The starting design is a 67-residue minibinder with three helices, set against a bacterial 16S rRNA (guanine(1405)-N(7))-methyltransferase.

Target sequence: MLKIDKALALEQLIADVSNSSKYKDICPELINAIGTQELGKRRSLKEAVKATKNKLHQIGGAYLDGRDNQASWLAELSEAIKTGQPAQLKQSCRQIMENHASTRERLPILDEFYTVLFEQLPPIQSILDIACGLNPLALPWMPLTETPATYYAYDIYQHMMDFLAAYFELMQIAGQAQARDVIQTCPTQPVDLALLLKVLPCLEQVNKNAAHQLLHNLNARHIIVSYPIQSLGGKSKGMASYYEEHFKRLVSDDNWKIHKLEFSTELVFLIDTEQETT

Starting design: MTEEDRRLREFLEAYLDFREGRLDPEDESFRRLFREVLGTDDPDDIRSFFNQNNPFLDDLAERFFRR

A model of the two together, with the target as the first chain:
Amino acid sequence: MLKIDKALALEQLIADVSNSSKYKDICPELINAIGTQELGKRRSLKEAVKATKNKLHQIGGAYLDGRDNQASWLAELSEAIKTGQPAQLKQSCRQIMENHASTRERLPILDEFYTVLFEQLPPIQSILDIACGLNPLALPWMPLTETPATYYAYDIYQHMMDFLAAYFELMQIAGQAQARDVIQTCPTQPVDLALLLKVLPCLEQVNKNAAHQLLHNLNARHIIVSYPIQSLGGKSKGMASYYEEHFKRLVSDDNWKIHKLEFSTELVFLIDTEQETT
Amino acid sequence: MTEEDRRLREFLEAYLDFREGRLDPEDESFRRLFREVLGTDDPDDIRSFFNQNNPFLDDLAERFFRR
């Protein structure tokens, strides 16, 4: 492929990816970066386009119904809040969280997930949620100590993050929900807790050093890292032990206190970044 | 080779093709395989599983095909 033809191929790739309803909302700079990478690896434009779409899906998750549903979701949430019934709000949040694969997968364990995790933490007043998907809708399950709670939520889809910003206003949550490329720019504002839920393996596929860089550039006293766990054909294939060994290597040079928790579908590491004296 | 081993082989081959951009999870010819191994044939569930678990699936494939 000639060098001029590579520039034309990239323009064609960006056009093809941007024609997809699933990926059109992603910032062009990220599409350009990943598309350039995949054109360099693949033998055809068709293969590069498919690989680019798959990596963008990896970063943002499967956000399937976020396009024009936001007004109806906000109306439903507003009505649930007006009832004064916490169970109604939680029910509406569950239904909306089905629209992102990562949060859908957590719904079966959601009632225990944040309760168990927050029991291991001091009082939390601020959260940073990176590659958040629809996880901020789980706020009703999180015991936060300040009102208004401070919550920073970042993902790559503009319309999803606009919806979450409106949800923060309904819930009187301080902070921000904003579309942002967290791969290239790590948020460094101080927070009590950072959430990296089922995110690190996907980041490593885009940039091999991204997981390590993120963990070490965050300004958070506590970090929760999680990994998916699942059987294949009804049998364990060592997924939990694989991710535990991978995580241990990732943090092997750190003197952090780490507590492991295992749920039926999610393996969790709770990190306290305060270093003990040797 | 057991029927489970054959099914796992086919699944890992599909994963490798997906990683290389040669497989579309919406291709109906793989629906039964994905239902039997993952418990779902929803293309977005398949994409999410493959994308979230690349390092694990790469390692599993390497161990399986090196035998």

The binder's third helix supplies most of the interface. Its Phe49 and Phe56 rest around target Met239, while its Asp45 forms a salt bridge with target Arg104. From the second helix, Val37 and Leu38 meet the target loop spanning Gln230 to Gly233. All structures and binding effects here are computed estimates, untested by experiment. Each candidate is built on and compared with the reference, the best design so far.

What happens with S48Y and Q52V in the third helix? The pair is predicted to strengthen binding, and this candidate becomes the reference. Ser48 and Gln52 only graze the target, whereas Tyr48 lies against target Ala62, Ala101 and Ser102, and Val52 against target Cys202 and Pro228. The ring and the compact nonpolar group probably fill these spaces better, though their contributions cannot be separated.

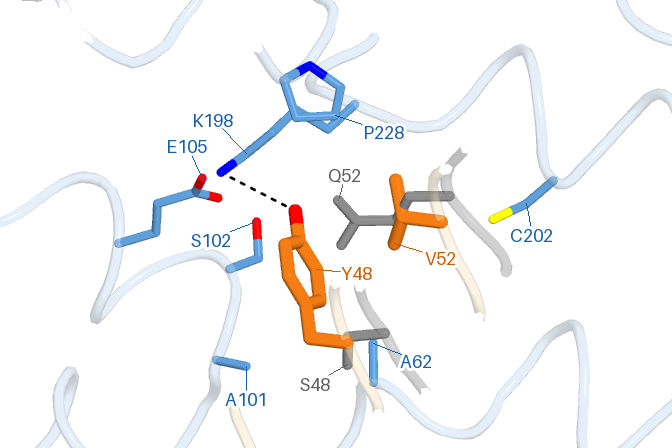
S48Y and Q52V, with old side chains in gray and new ones in orange, among target residues in blue, including Ala62, Ser102, Cys202 and Pro228. Only one of the repeated predictions is pictured each time, with dashes for its possible hydrogen bonds; the description keeps to bonds found in a majority of the models.

How does E4D in the first helix fare alongside Y48S and N51R in the third? This candidate ranks far lower. It has no reliable placement on the target, so its contacts cannot be read. Removing the tyrosine ring is a plausible cause, but arginine may also fit poorly where Asn51 meets target Gln58.

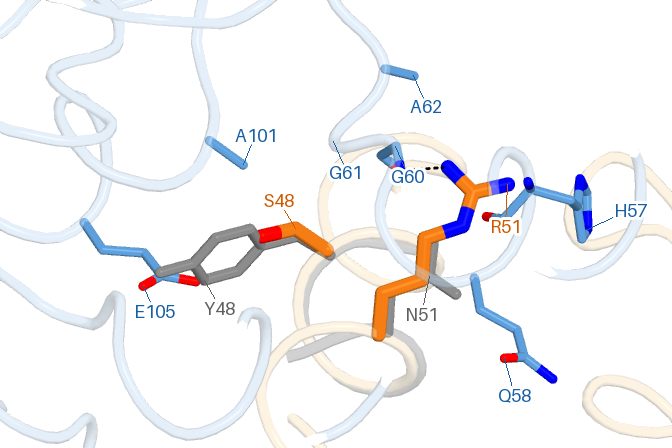
N51R and Y48S with target Gln58, Ala62 and Ala101.

What if F34M and E36R in the second helix accompany N51S? Predicted binding weakens sharply. Neither Met34 nor Arg36 holds a steady contact, and their predecessors make little or none. Ser51 stays against target Gln58 and adds a hydrogen bond from its backbone to target Gln205. These contacts do not explain the drop.

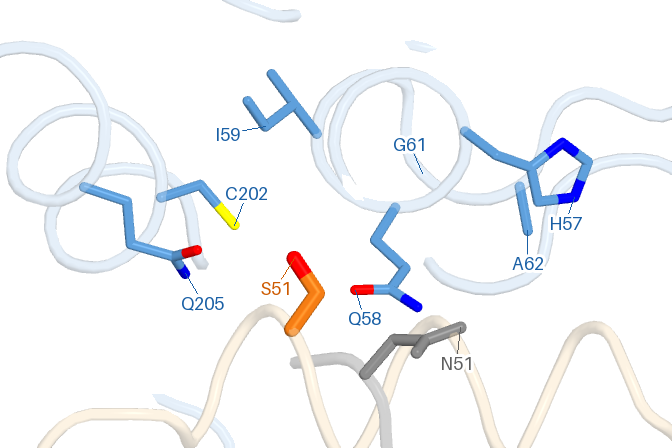
N51S with target Gln58, Gly61 and Gln205.

Do F18W and R19F in the first helix make a difference? The ranking is essentially unchanged, and the reference stays. Trp18 settles against target His57 and Phe19 against target Gln58, where the old residues only brush the surface. Closer contact does not automatically bring a predicted gain.

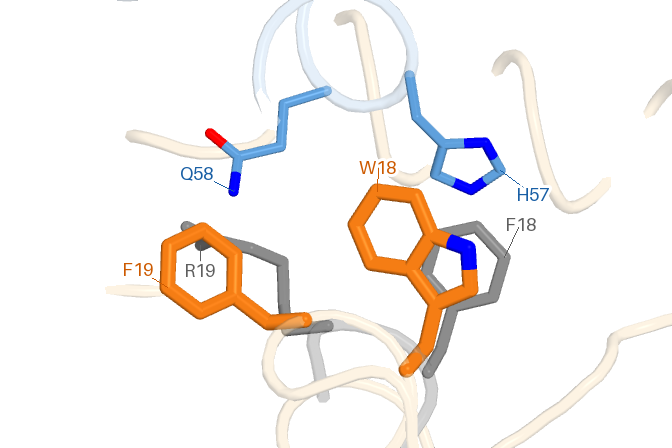
F18W and R19F beside target His57 and Gln58.

What comes of D44F and F56M in the third helix? Together they are predicted to weaken binding. Phe44 covers target Leu64, Ala101 and Arg104, a surface Asp44 hardly reaches. However, Met56 gives up the ring's contact with target Lys237, and binder Asn54 loses its hydrogen bond to target Gln205. Such losses may outweigh the new packing.

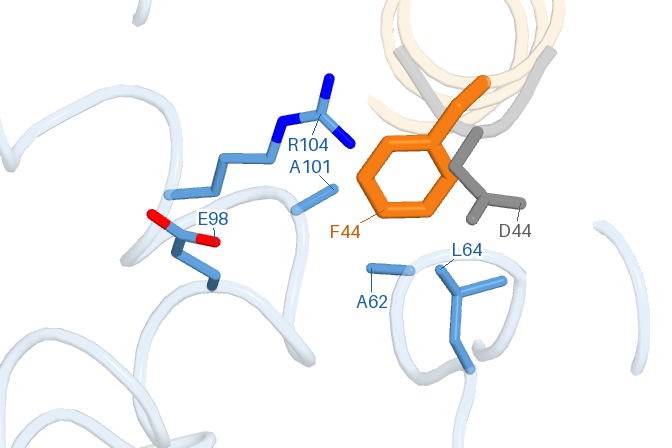
D44F with target Leu64, Ala101 and Arg104.

Where do E4A, L38R and R63Q, one in each helix, leave the design? It ranks much lower. Ala4 and Gln63 shed only faint contacts. Leu38 hydrogen-bonds to target Gln230 through its backbone, while Arg38 bonds to Gln230 and the target's Ser231 backbone. Meanwhile, binder Val37 loses its backbone hydrogen bond with target Gly233, and binder Phe49 leaves Gln230, suggesting a disturbed fit along this loop.

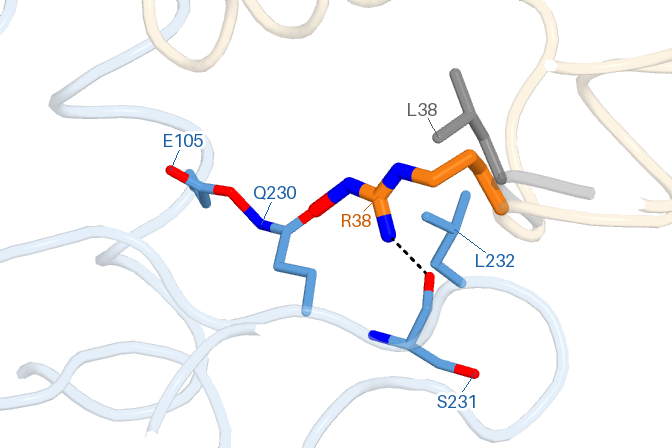
L38R beside target Gln230, Ser231 and Leu232.

How does the third helix respond to D45W, Y48W and F56W? The changes are predicted to weaken binding greatly. All the tryptophans find contacts: Trp45 with target Glu105, Trp48 with a patch including target Lys198, and Trp56 around target Met239. Yet the salt bridge to target Arg104 disappears, as do position 48's contact with target Ala62 and position 56's with target Lys237. Bulk seems a poor substitute for matched charge and shape.

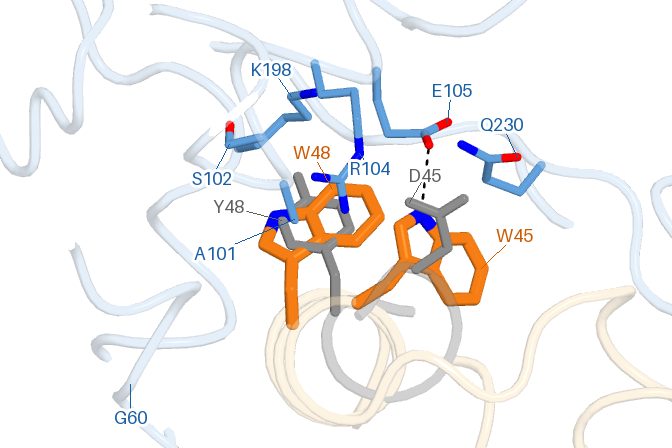
Y48W and D45W with target Arg104, Glu105 and Lys198.

What follows from Y48S and V52S? The candidate falls far below the reference, with no dependable bound arrangement. Small, polar serines probably cannot replace the tyrosine's packing near target Ala101 or the valine's against target Pro228.

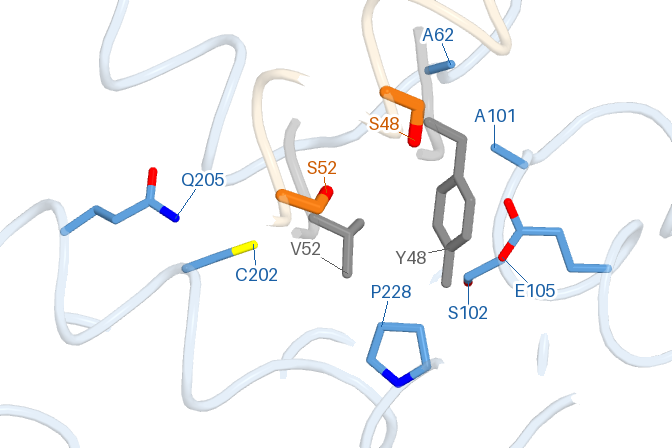
Y48S and V52S with target Ala101, Ser102, Cys202 and Pro228.

And F11L in the first helix, paired with V52R? Binding is predicted to be much weaker. Leu11 scarcely reaches target Leu232, on which Phe11 rests. Arg52 keeps the valine's contact with target Pro228 and forms a salt bridge with target Glu105, but it leaves target Cys202 and approaches the target's positive Lys198. Repulsion there may offset the new attraction.

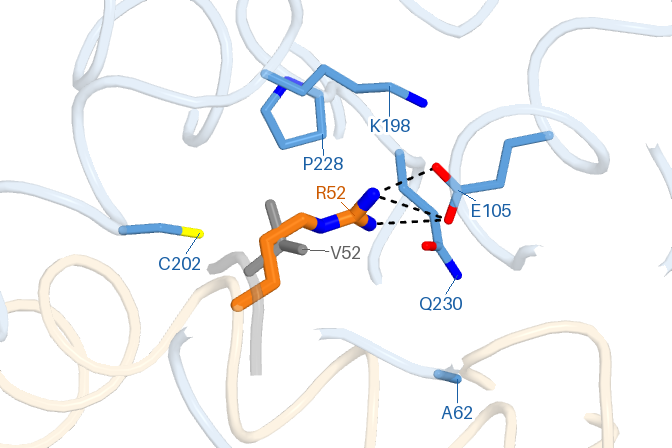
V52R among target Glu105, Lys198, Cys202 and Pro228.

How do the neighboring changes Y48I and F49Q turn out? They rank far lower, and the binder's position becomes uncertain. Both remove aromatic rings from the third helix, including that of Phe49, which lies against target Gln230, Leu232 and Met239. Losing these broad packing surfaces is a likely explanation.

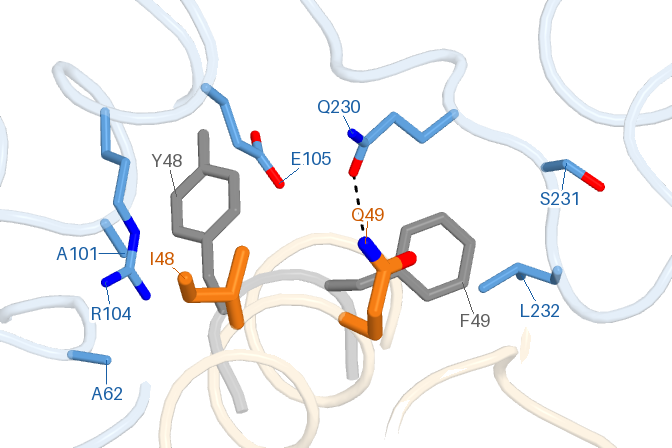
Y48I and F49Q with target Ala62, Ala101, Gln230 and Leu232.

What is the effect of combining F18W, N51S and F56Y? This candidate ranks higher and becomes the reference. Where Phe18 skims target His57, Trp18 hydrogen-bonds to it and packs against both it and target Gln58. Ser51 trades the asparagine's packing for hydrogen bonds to the target backbone at Gln58, Ile59 and Gly61. Tyr56 preserves the ring contacts with target Lys237, Met239 and Tyr242, adding a hydrogen bond to the Lys237 backbone.

These added polar contacts plausibly explain the gain. F18W and N51S each appear in an earlier candidate that fails to improve, so context may matter, and no single change can take the credit.

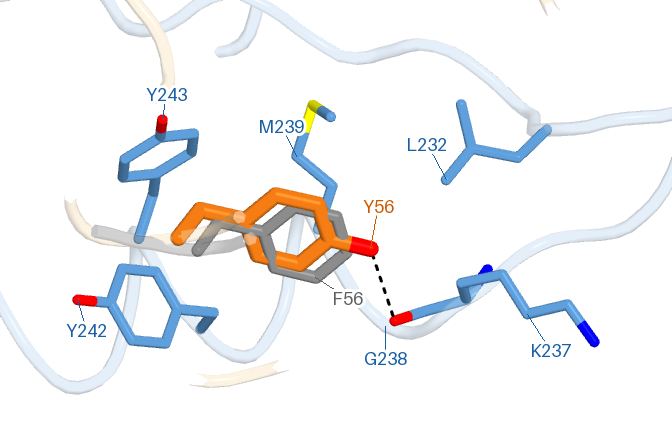
F56Y with target Lys237, Met239 and Tyr242.

What happens when Y48S and Y56F restore the starting residues at those positions? The ranking drops steeply from the new reference. Ser48 only skirts the patch that Tyr48 covers, and the hydrogen bond to target Ser102 is gone. Phe56 still packs broadly but lacks the hydroxyl to bond with the target's Lys237 backbone. Either loss could contribute.

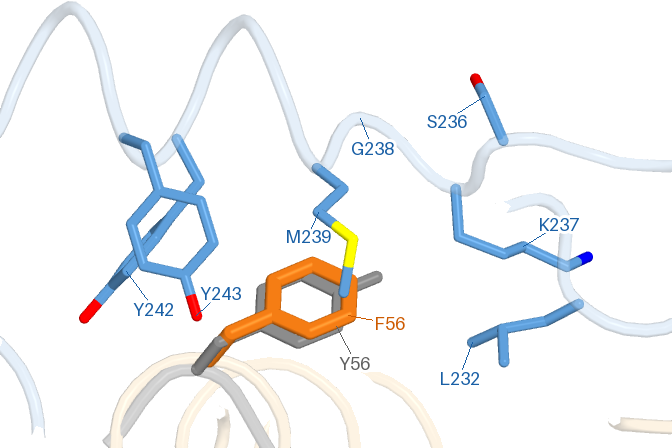
Y56F with target Leu232, Lys237, Met239 and Tyr242.

How do R47S and Y48L compare with the reference? They are predicted to weaken binding substantially. Ser47 touches target Gly61 as the arginine does, and Leu48 meets the same target residues as the tyrosine, without hydrogen-bonding to target Ser102. The ring's shape and hydroxyl may matter, though such similar contacts only partly explain so large a fall.

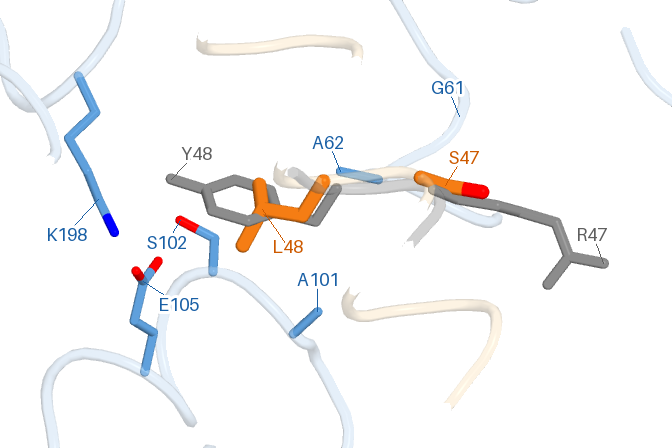
Y48L and R47S with target Gly61, Ala62, Ala101 and Ser102.

What about E36N in the second helix, with F49D and L60I in the third? The result ranks much lower. Positions 36 and 60 lose only marginal contacts. Asp49 hydrogen-bonds to target Ser231 and the target's Leu232 backbone, but abandons the ring's packing against target Gln230 and Met239. Binder Val37 also loses its hold on the loop. A charged group probably suits this partly nonpolar surface poorly.

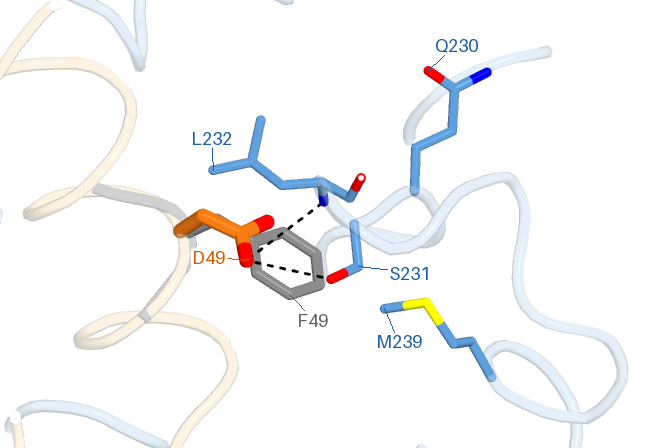
F49D with target Gln230, Ser231, Leu232 and Met239.

The best design overall carries S48Y and Q52V together with F18W, N51S and F56Y. It ranks far higher than the start, and its interface is predicted with confidence.

Final design: MTEEDRRLREFLEAYLDWREGRLDPEDESFRRLFREVLGTDDPDDIRYFFSVNNPYLDDLAERFFRR

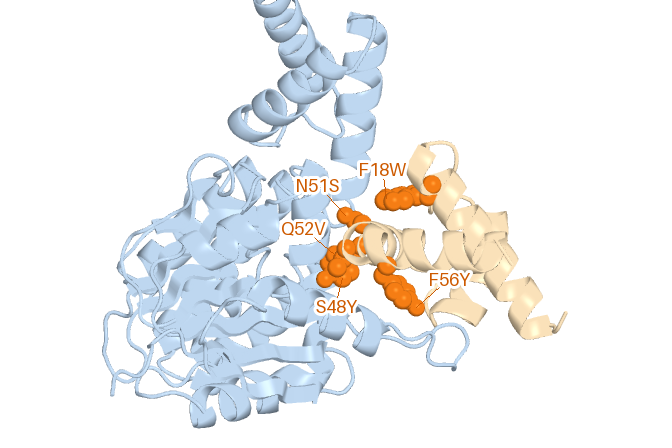
The whole final complex, with the target in pale blue, the binder in pale orange and side chains that differ from the start as orange spheres.

The predictions favor an interface carried by the binder's third helix, although every candidate combines changes, so each position's preference is an inference. Position 48 suits a tyrosine that covers target Ala62 and Ala101 and hydrogen-bonds to target Ser102. Position 49 suits a phenylalanine against target Leu232 and Met239, position 52 a compact nonpolar side chain by target Pro228, and position 45 an acidic one facing target Arg104. Tyr56, Ser51 and the first helix's Trp18 are favored as a set, combining aromatic packing with hydrogen bonds.

The predictions disfavor combinations that replace Tyr48, put polar groups at position 49, bring a positive charge near target Lys198 or load the third helix with tryptophans. They also argue against gaining new contacts at the expense of the backbone hydrogen bond between binder Val37 and target Gly233.